Q: What surface of the target does this nanobody cover?

A: It covers a largely helical patch of the peptide methionine sulfoxide reductase MsrA, where aromatic side chains lie among acidic ones and neighbouring loops add further contacts.

Q: Here are the starting sequences, each numbered sequentially, with no antibody scheme.

Target: MKATFAAGCFWGVEAAFKKIKGITSTTVGYTGGKTKNPSYEEVCSGDTGHIEAVEINYNPKIVSYERLLEIFWQIHNPTSFDKQGNDVGTQYRAVIFFHDEKQKEIALKSLKEEQKKYDQKIMTLVKEASDFYPAEEYHQDYLDKNKNGYCHINLDSIK

Nanobody: QVQLQESGGGLVQAGGSLRLSCTTSGFFFPIDVLSWFRQAPGEEREFVGRIETGDDTTRYADSVKGRFTISRDNAKNTFYLQMNSLKTEDTAVYYCAAVNFTRRYAYWGQGTQVTVSS

Predicted starting complex, target first:
């Protein structure tokens, strides 16, 4: 089954999900914007509307979509509008991209429950998945290739 | 001030060759990836090729593979796009862009026109 999440810099988001049992593959990329086949350089310019995201294939018999959402809420500041860690820009917005009505229902329920933890409005969006453009090969598996690379997430704190 | 400046554009006949230069200045941090893009009138900008400076790995769009080559001269702070076997479809403004992984930021040049006549 497929799930797509955006929670800031996709290097750290990919690393967070890759370590979860039941994840069969991860791909970092760009989605949610207006242009086709965007490059990293174009997304950084801020005028494509694309968001850095991770597309995940998972075995639902091993890990549930609800469990993926539990991880998702741990790896970003859900009350932040256009910043995650040191990363400022619309490409770093937090979004749950749903692929079917079941995921939409689960995501909206999860958002309602998560909102109870915060006095401020959760800014994380729930949007229908659109075309996903895989990022450049040098971005894939970045933290496996670059052990000391930038990561906005404390990977050891994920339960 | 960080600057990238493209040069070497011009008019060339189909089947000909041209070498573009991207001269970099004002960088107080490494360039991790240098990419070339092009944009024809009325078209979206498209990727042409890139070089990853850590190991000089190169990658090219299918439309230019085998005809275009990226190289660099670190002593001159310059990257090159060697364009061979040019086609009229290669007519565009060519841009270089630099990425720094620490800043996760991209810097763009102003572009240089390449026109391939039949």
């Amino acid at each position: 089954m497929k799930a797509t999440f955006a929670a800031g810099c996709f290097w750290g988001v990919e690393a967070a999900f890759k370590k979860i049992k039941g994840i069969t593959s991860t791909t970092v990329g760009y989605t949610g914007g207006k242009t086709k086949n965007p490059s990293y350089e174009e997304v950084c310019s801020g005028d494509t509307g694309h968001i850095e995201a991770v597309e995940i294939n998972y075995n639902p018999k091993i890990v549930s979509y609800e469990r993926l959402l539990e991880i998702f809420w741990q790896i970003h500041n859900p009350t932040s509008f256009d910043k995650q860690g040191n990363d400022v820009g619309t490409q770093y917005r937090a979004v749950i991209f749903f692929h079917d009505e079941k995921q939409k229902e689960i995501a909206l329920k999860s958002l309602k429950e998560e909102q109870k933890k915060y006095d401020q409005k959760i800014m994380t969006l729930v949007k229908e998945a659109s075309d996903f453009y895989p990022a450049e090969e040098y971005h894939q598996d970045y933290l496996d290739k670059n052990k000391n690379g930038y990561c906005h997430i404390n990977l050891d704190s994920i339960k | 001030q960080v600057q990238l400046q493209e040069s070497g554009g011009g008019l060339v006949q189909a089947g000909g060759s041209l070498r573009l230069s991207c001269t970099t200045s004002g960088f107080f941090f490494p360039i991790d990836v240098l990419s070339w893009f092009r944009q024809a009138p009325g078209e979206e900008r498209e990727f042409v090729g890139r070089i990853e400076t850590g190991d000089d790995t190169t990658r090219y769009a299918d439309s230019v593979k085998g005809r275009f080559t990226i190289s660099r001269d670190n002593a001159k702070n310059t990257f090159y796009l060697q364009m061979n076997s040019l086609k009229t479809e290669d007519t565009a403004v060519y841009y270089c862009a630099a990425v720094n992984f620490t800043r996760r930021y991209a810097y763009w040049g102003q572009g240089t026109q390449v026109t391939v006549s039949s």

How do they fit together?

A: All structures and binding effects here are computed predictions, not experimental measurements. The binder's S35, F37, A97, V99, A106 and W108 gather around the target's E41, while its V33, R50, E52 and F101 meet the target's Y138. Binder R104 reaches the target's W11, D87 and Y150. Each variant is compared with the parent sequence, meaning the best design so far.

Q: What does R104H do in the binder's CDR3?

A: It is predicted to diminish binding greatly. The arginine lies against the target's W11 and Y150, forms a salt bridge with D87 and makes a backbone hydrogen bond to Y40. With histidine, no reliable complex emerges. Being shorter and mostly uncharged, it probably cannot replace that salt bridge.

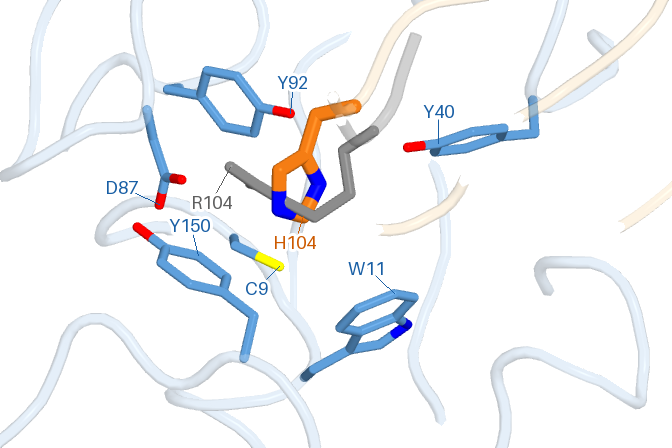
R104H is shown with the old side chain in gray, the new one in orange and target residues, including W11, Y40, D87 and Y150, in blue. In every panel, a dashed line is a polar contact in that particular model; only those that persist from model to model count as bonds in the text.

Q: What about V33L in CDR1 with V99Y in CDR3?

A: The pair scores far below the parent sequence. V33 rests on the target's Y138, and V99 on its Y40 and E41. Both replacements are larger and may crowd these contacts, but the variant cannot be placed with confidence, and neither substitution can be blamed alone.

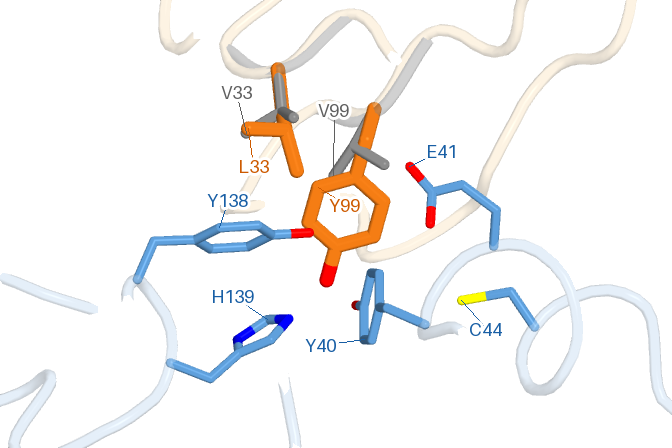
V33L and V99Y are overlaid on the parent pose near target Y40, E41 and Y138.

Q: And F101L in CDR3?

A: This is predicted to boost binding, and the variant becomes the parent sequence. Phenylalanine touches the target's W11, Y138 and Y142, whereas leucine keeps only W11 and Y138. A smaller hydrophobic side chain may settle more easily between those rings, though the contacts alone do not explain the gain.

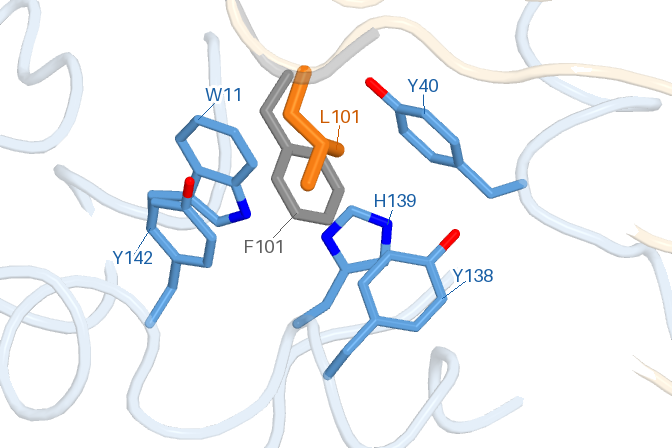
F101L appears among target W11, Y138 and Y142.

Q: How does S35R in CDR1 fare with V99Q?

A: The predicted effect is strongly negative. S35 hydrogen-bonds to the target's E41, and V99 sits against both E41 and Y40. Arginine might seem a natural partner for glutamate, yet the variant has no dependable pose. Perhaps one or both longer side chains lack room.

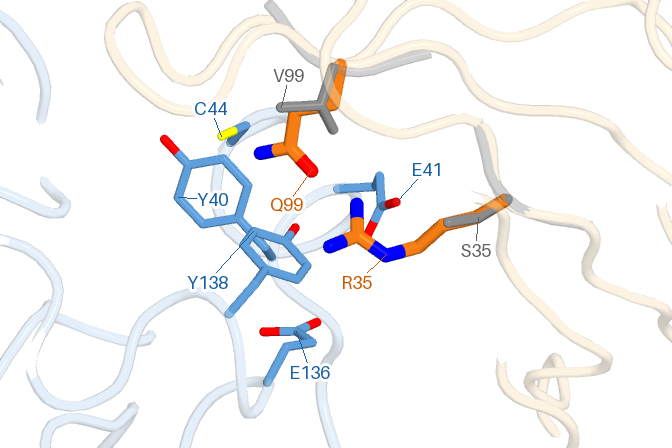
S35R and V99Q are laid onto the parent pose beside target Y40, E41 and Y138.

Q: What happens with V33I and R104V together?

A: There is a large predicted loss. In the parent sequence, V33 contacts target Y138, while R104 meets W11 and Y150 and pairs with D87. The new arrangement is uncertain. Losing arginine's reach and charge would fit the R104H result, but the isoleucine may also contribute.

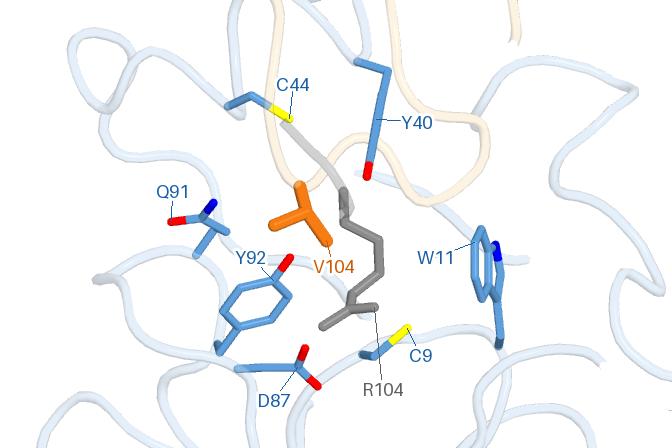
R104V is superimposed on the parent pose near target W11, Y40 and D87.

Q: What does R50H do in CDR2?

A: It scores far below the parent sequence. R50 lies along the target's E136 and Y138, and the histidine variant finds no convincing fit. A long, positive side chain plausibly suits this acidic and aromatic spot, even without a modelled salt bridge.

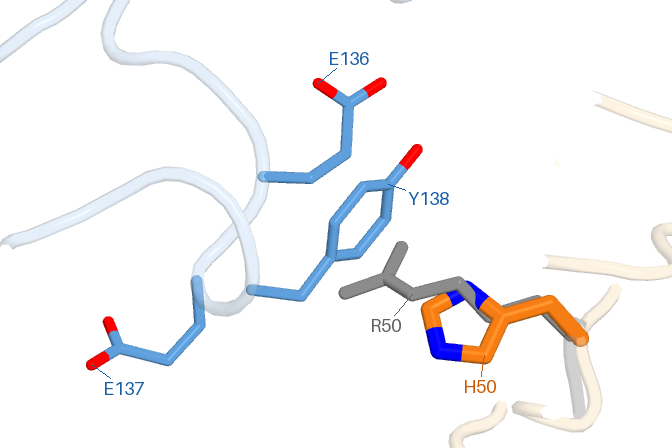
R50H is overlaid on the parent pose beside target E136, E137 and Y138.

Q: How about S35K with the CDR3 substitution A106S?

A: Together they are predicted to diminish binding sharply. Both original residues meet the target's E41, S35 through a hydrogen bond and A106 through packing. The variant's placement is unreliable. Lysine may be too long for the serine's space, although its effect cannot be separated from that of A106S.

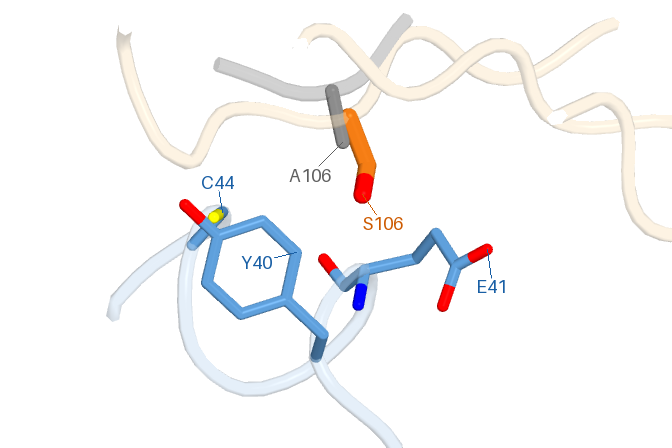
A106S is set on the parent pose near target Y40, E41 and C44.

Q: And V99L alone?

A: It brings a large predicted loss. Valine fits against the target's Y40 and E41, but with leucine the complex is no longer well defined. Both are hydrophobic, so size and shape probably matter here: leucine adds a carbon and branches farther from the backbone.

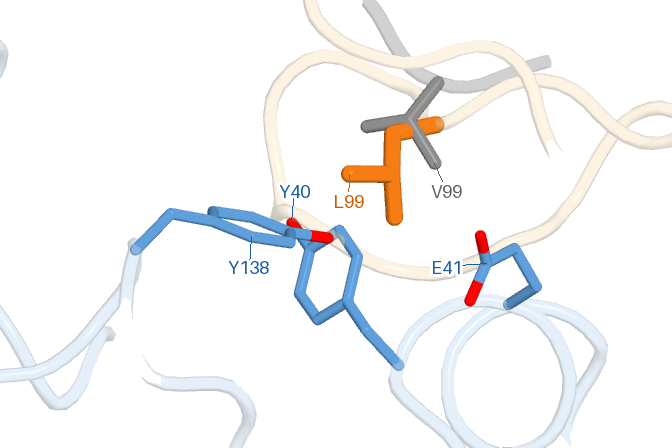
V99L is laid onto the parent pose beside target Y40, E41 and Y138.

Q: What is the effect of A106R?

A: The predicted effect is heavily negative. Alanine's methyl group tucks against the target's E41, and the arginine variant yields no trustworthy pose. The likely lesson is that a complementary charge helps little if the side chain carrying it does not fit.

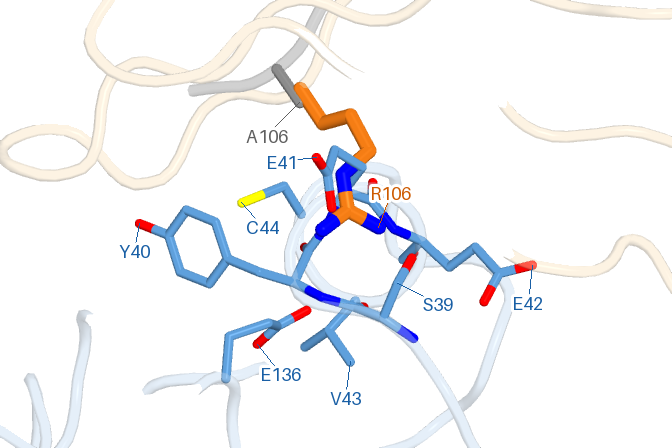
A106R is overlaid on the parent pose near target Y40, E41, E42 and C44.

Q: What about D56G in CDR2?

A: It scores above the parent sequence and is carried forward with F101L. Neither aspartate nor glycine makes a lasting contact with the target, so contacts do not explain this. Removing a negative charge may help against an acidic surface, or glycine may ease the loop's turn.

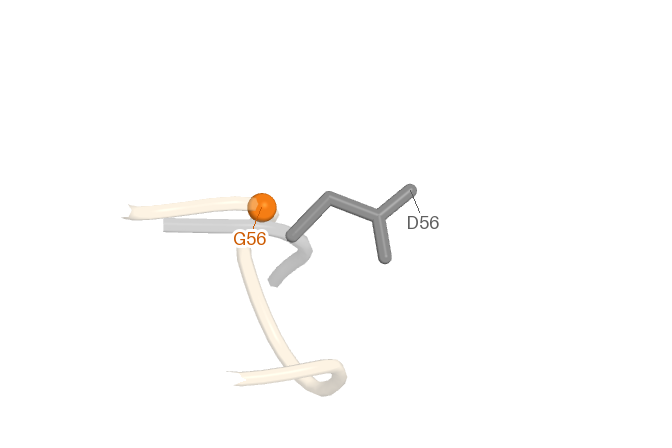
D56G is shown with no target residue near enough to draw.

Q: How does L101Y compare?

A: It is predicted to diminish binding substantially. Leucine nestles against the target's W11 and Y138, while the tyrosine variant cannot be positioned reliably. Its ring and polar hydroxyl may be hard to accommodate among the target's aromatic side chains.

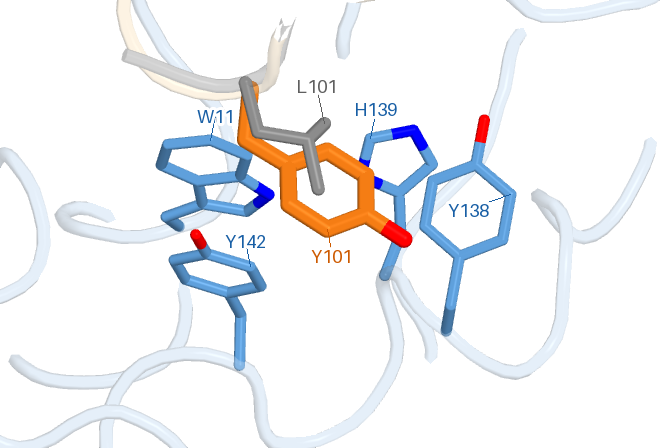
L101Y is superimposed on the parent pose among target W11, Y138 and Y142.

Q: And F29Y in CDR1 with E52I in CDR2?

A: That variant scores far below the parent sequence. F29 has no persistent target contact, and the binder's E52 leans on target Y138. This makes E52I the more obvious suspect, but the new pose is uncertain, and F29Y could act through loop shape.

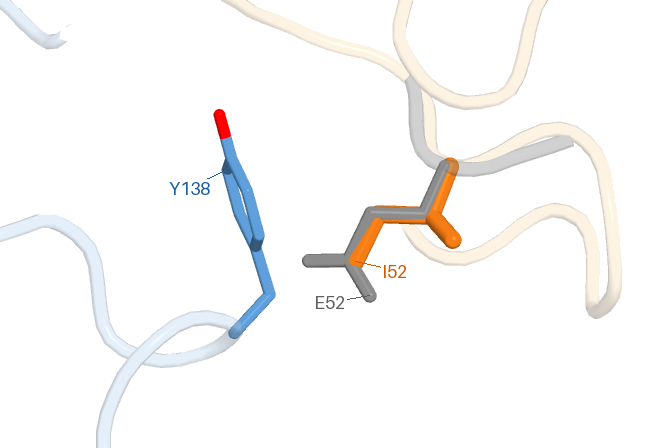
E52I is laid onto the parent pose next to target Y138.

Q: What do T102Q and Y105R do in CDR3?

A: They give a large predicted gain, and both join the parent sequence. Position 102 has no stable target contact before or after. Y105 has none either, and R105 only grazes the target's Y40, so direct contacts explain little. Added positive charge or a better-supported loop could be responsible, and neither substitution can take the credit alone.

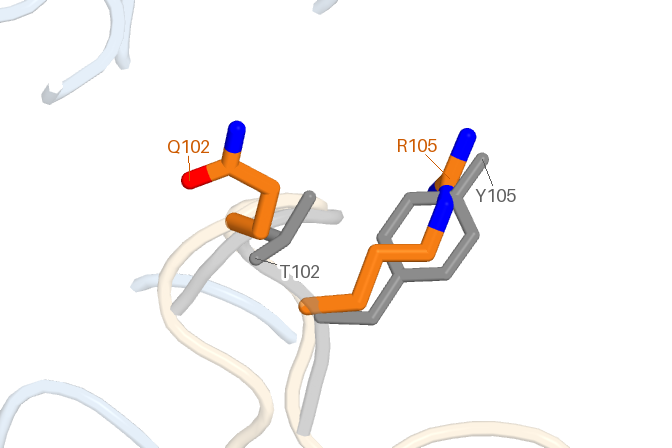
T102Q and Y105R are shown with no target residue close enough to include.

Q: What happens with S35Y?

A: The predicted effect is strongly negative. Serine's hydroxyl bonds to the target's E41, and no credible complex forms in the prediction with tyrosine. It also has a hydroxyl, but at the far end of a bulky ring. As with the arginine and lysine variants, limited room is a reasonable inference.

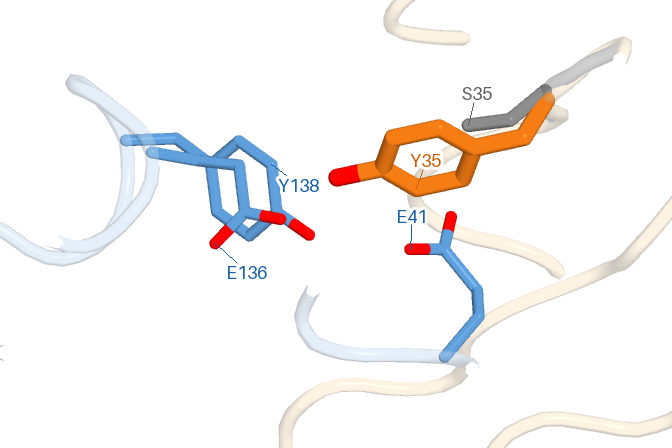
S35Y is overlaid on the parent pose near target E41, E136 and Y138.

Q: What if L101F restores the phenylalanine?

A: That is a predicted loss, so leucine stays. Phenylalanine keeps the contacts with target W11 and Y138 and adds Y142, and the binder's R104 gains a backbone hydrogen bond to target Y40. These additions do not explain the loss, but the result agrees with F101L: more contacts need not mean better predicted binding.

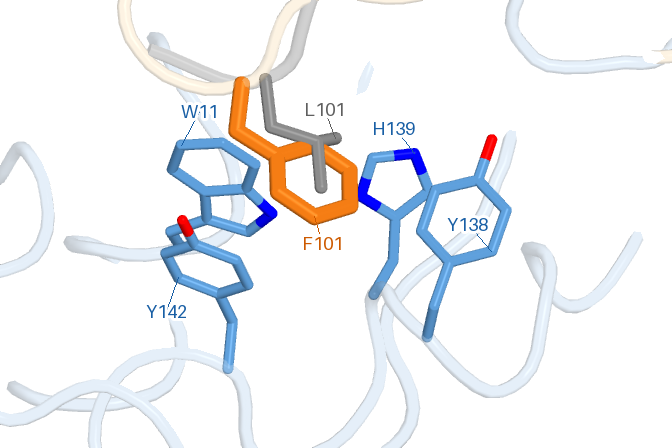
L101F appears beside target W11, Y138, H139 and Y142.

Q: How does R50Y fare with R104M?

A: The pair is predicted to diminish binding greatly. R50 contacts the target's E136 and Y138, while R104 lies against W11, D87 and Y150 and forms the salt bridge to D87. The variant's pose is unresolved. Both replacements offer packing surface but no positive charge, which suggests that charge matters at one or both positions.

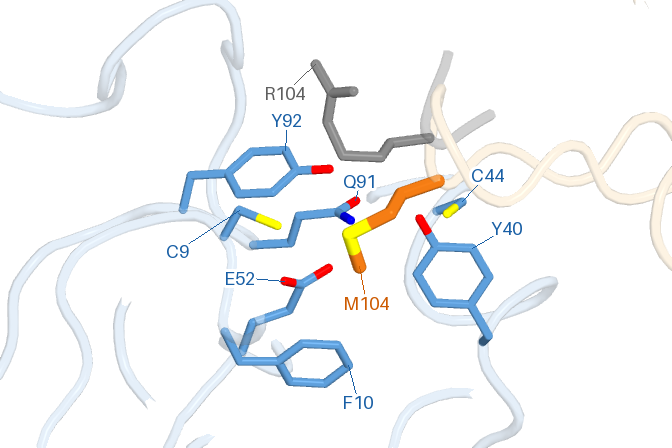
R104M is set on the parent pose near target C9, F10, Y40, C44 and Y92.

Q: Which design is best overall?

A: The one carrying D56G, F101L, T102Q and Y105R. It scores far above the start, and its interface is predicted with confidence.

Its sequence is: QVQLQESGGGLVQAGGSLRLSCTTSGFFFPIDVLSWFRQAPGEEREFVGRIETGDGTTRYADSVKGRFTISRDNAKNTFYLQMNSLKTEDTAVYYCAAVNLQRRRAYWGQGTQVTVSS

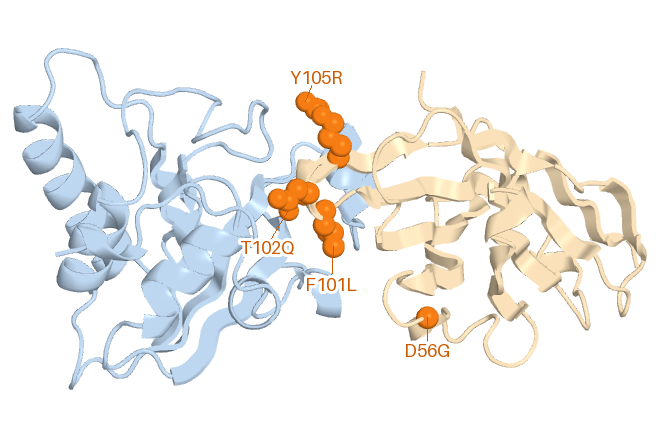
The whole final complex shows the target in pale blue, the binder in pale orange and the side chains that differ from the start as orange spheres.

Q: What does this target want from a binder?

A: Around the target's Y40 and E41, the predictions favor compact binder residues: S35 for its hydrogen bond, and V99 and A106 for close packing. The binder's F37, A97 and W108 also contact E41, though no variant tests them. At the acidic and aromatic spots, the predictions favor arginine, with R104 meeting target D87, W11 and Y150, and R50 meeting E136 and Y138. Against target W11 and Y138, leucine at binder position 101 is preferred to phenylalanine and strongly preferred to tyrosine. Binder V33 and E52 also touch Y138 and seem worth keeping, although they change only in paired substitutions.

Away from the main contacts, the predictions favor G56 and the combination of Q102 and R105, possibly because a more positive binder suits this acidic surface. They argue against adding bulk around target E41, even positively charged bulk, and against giving up the binder's R50 or R104.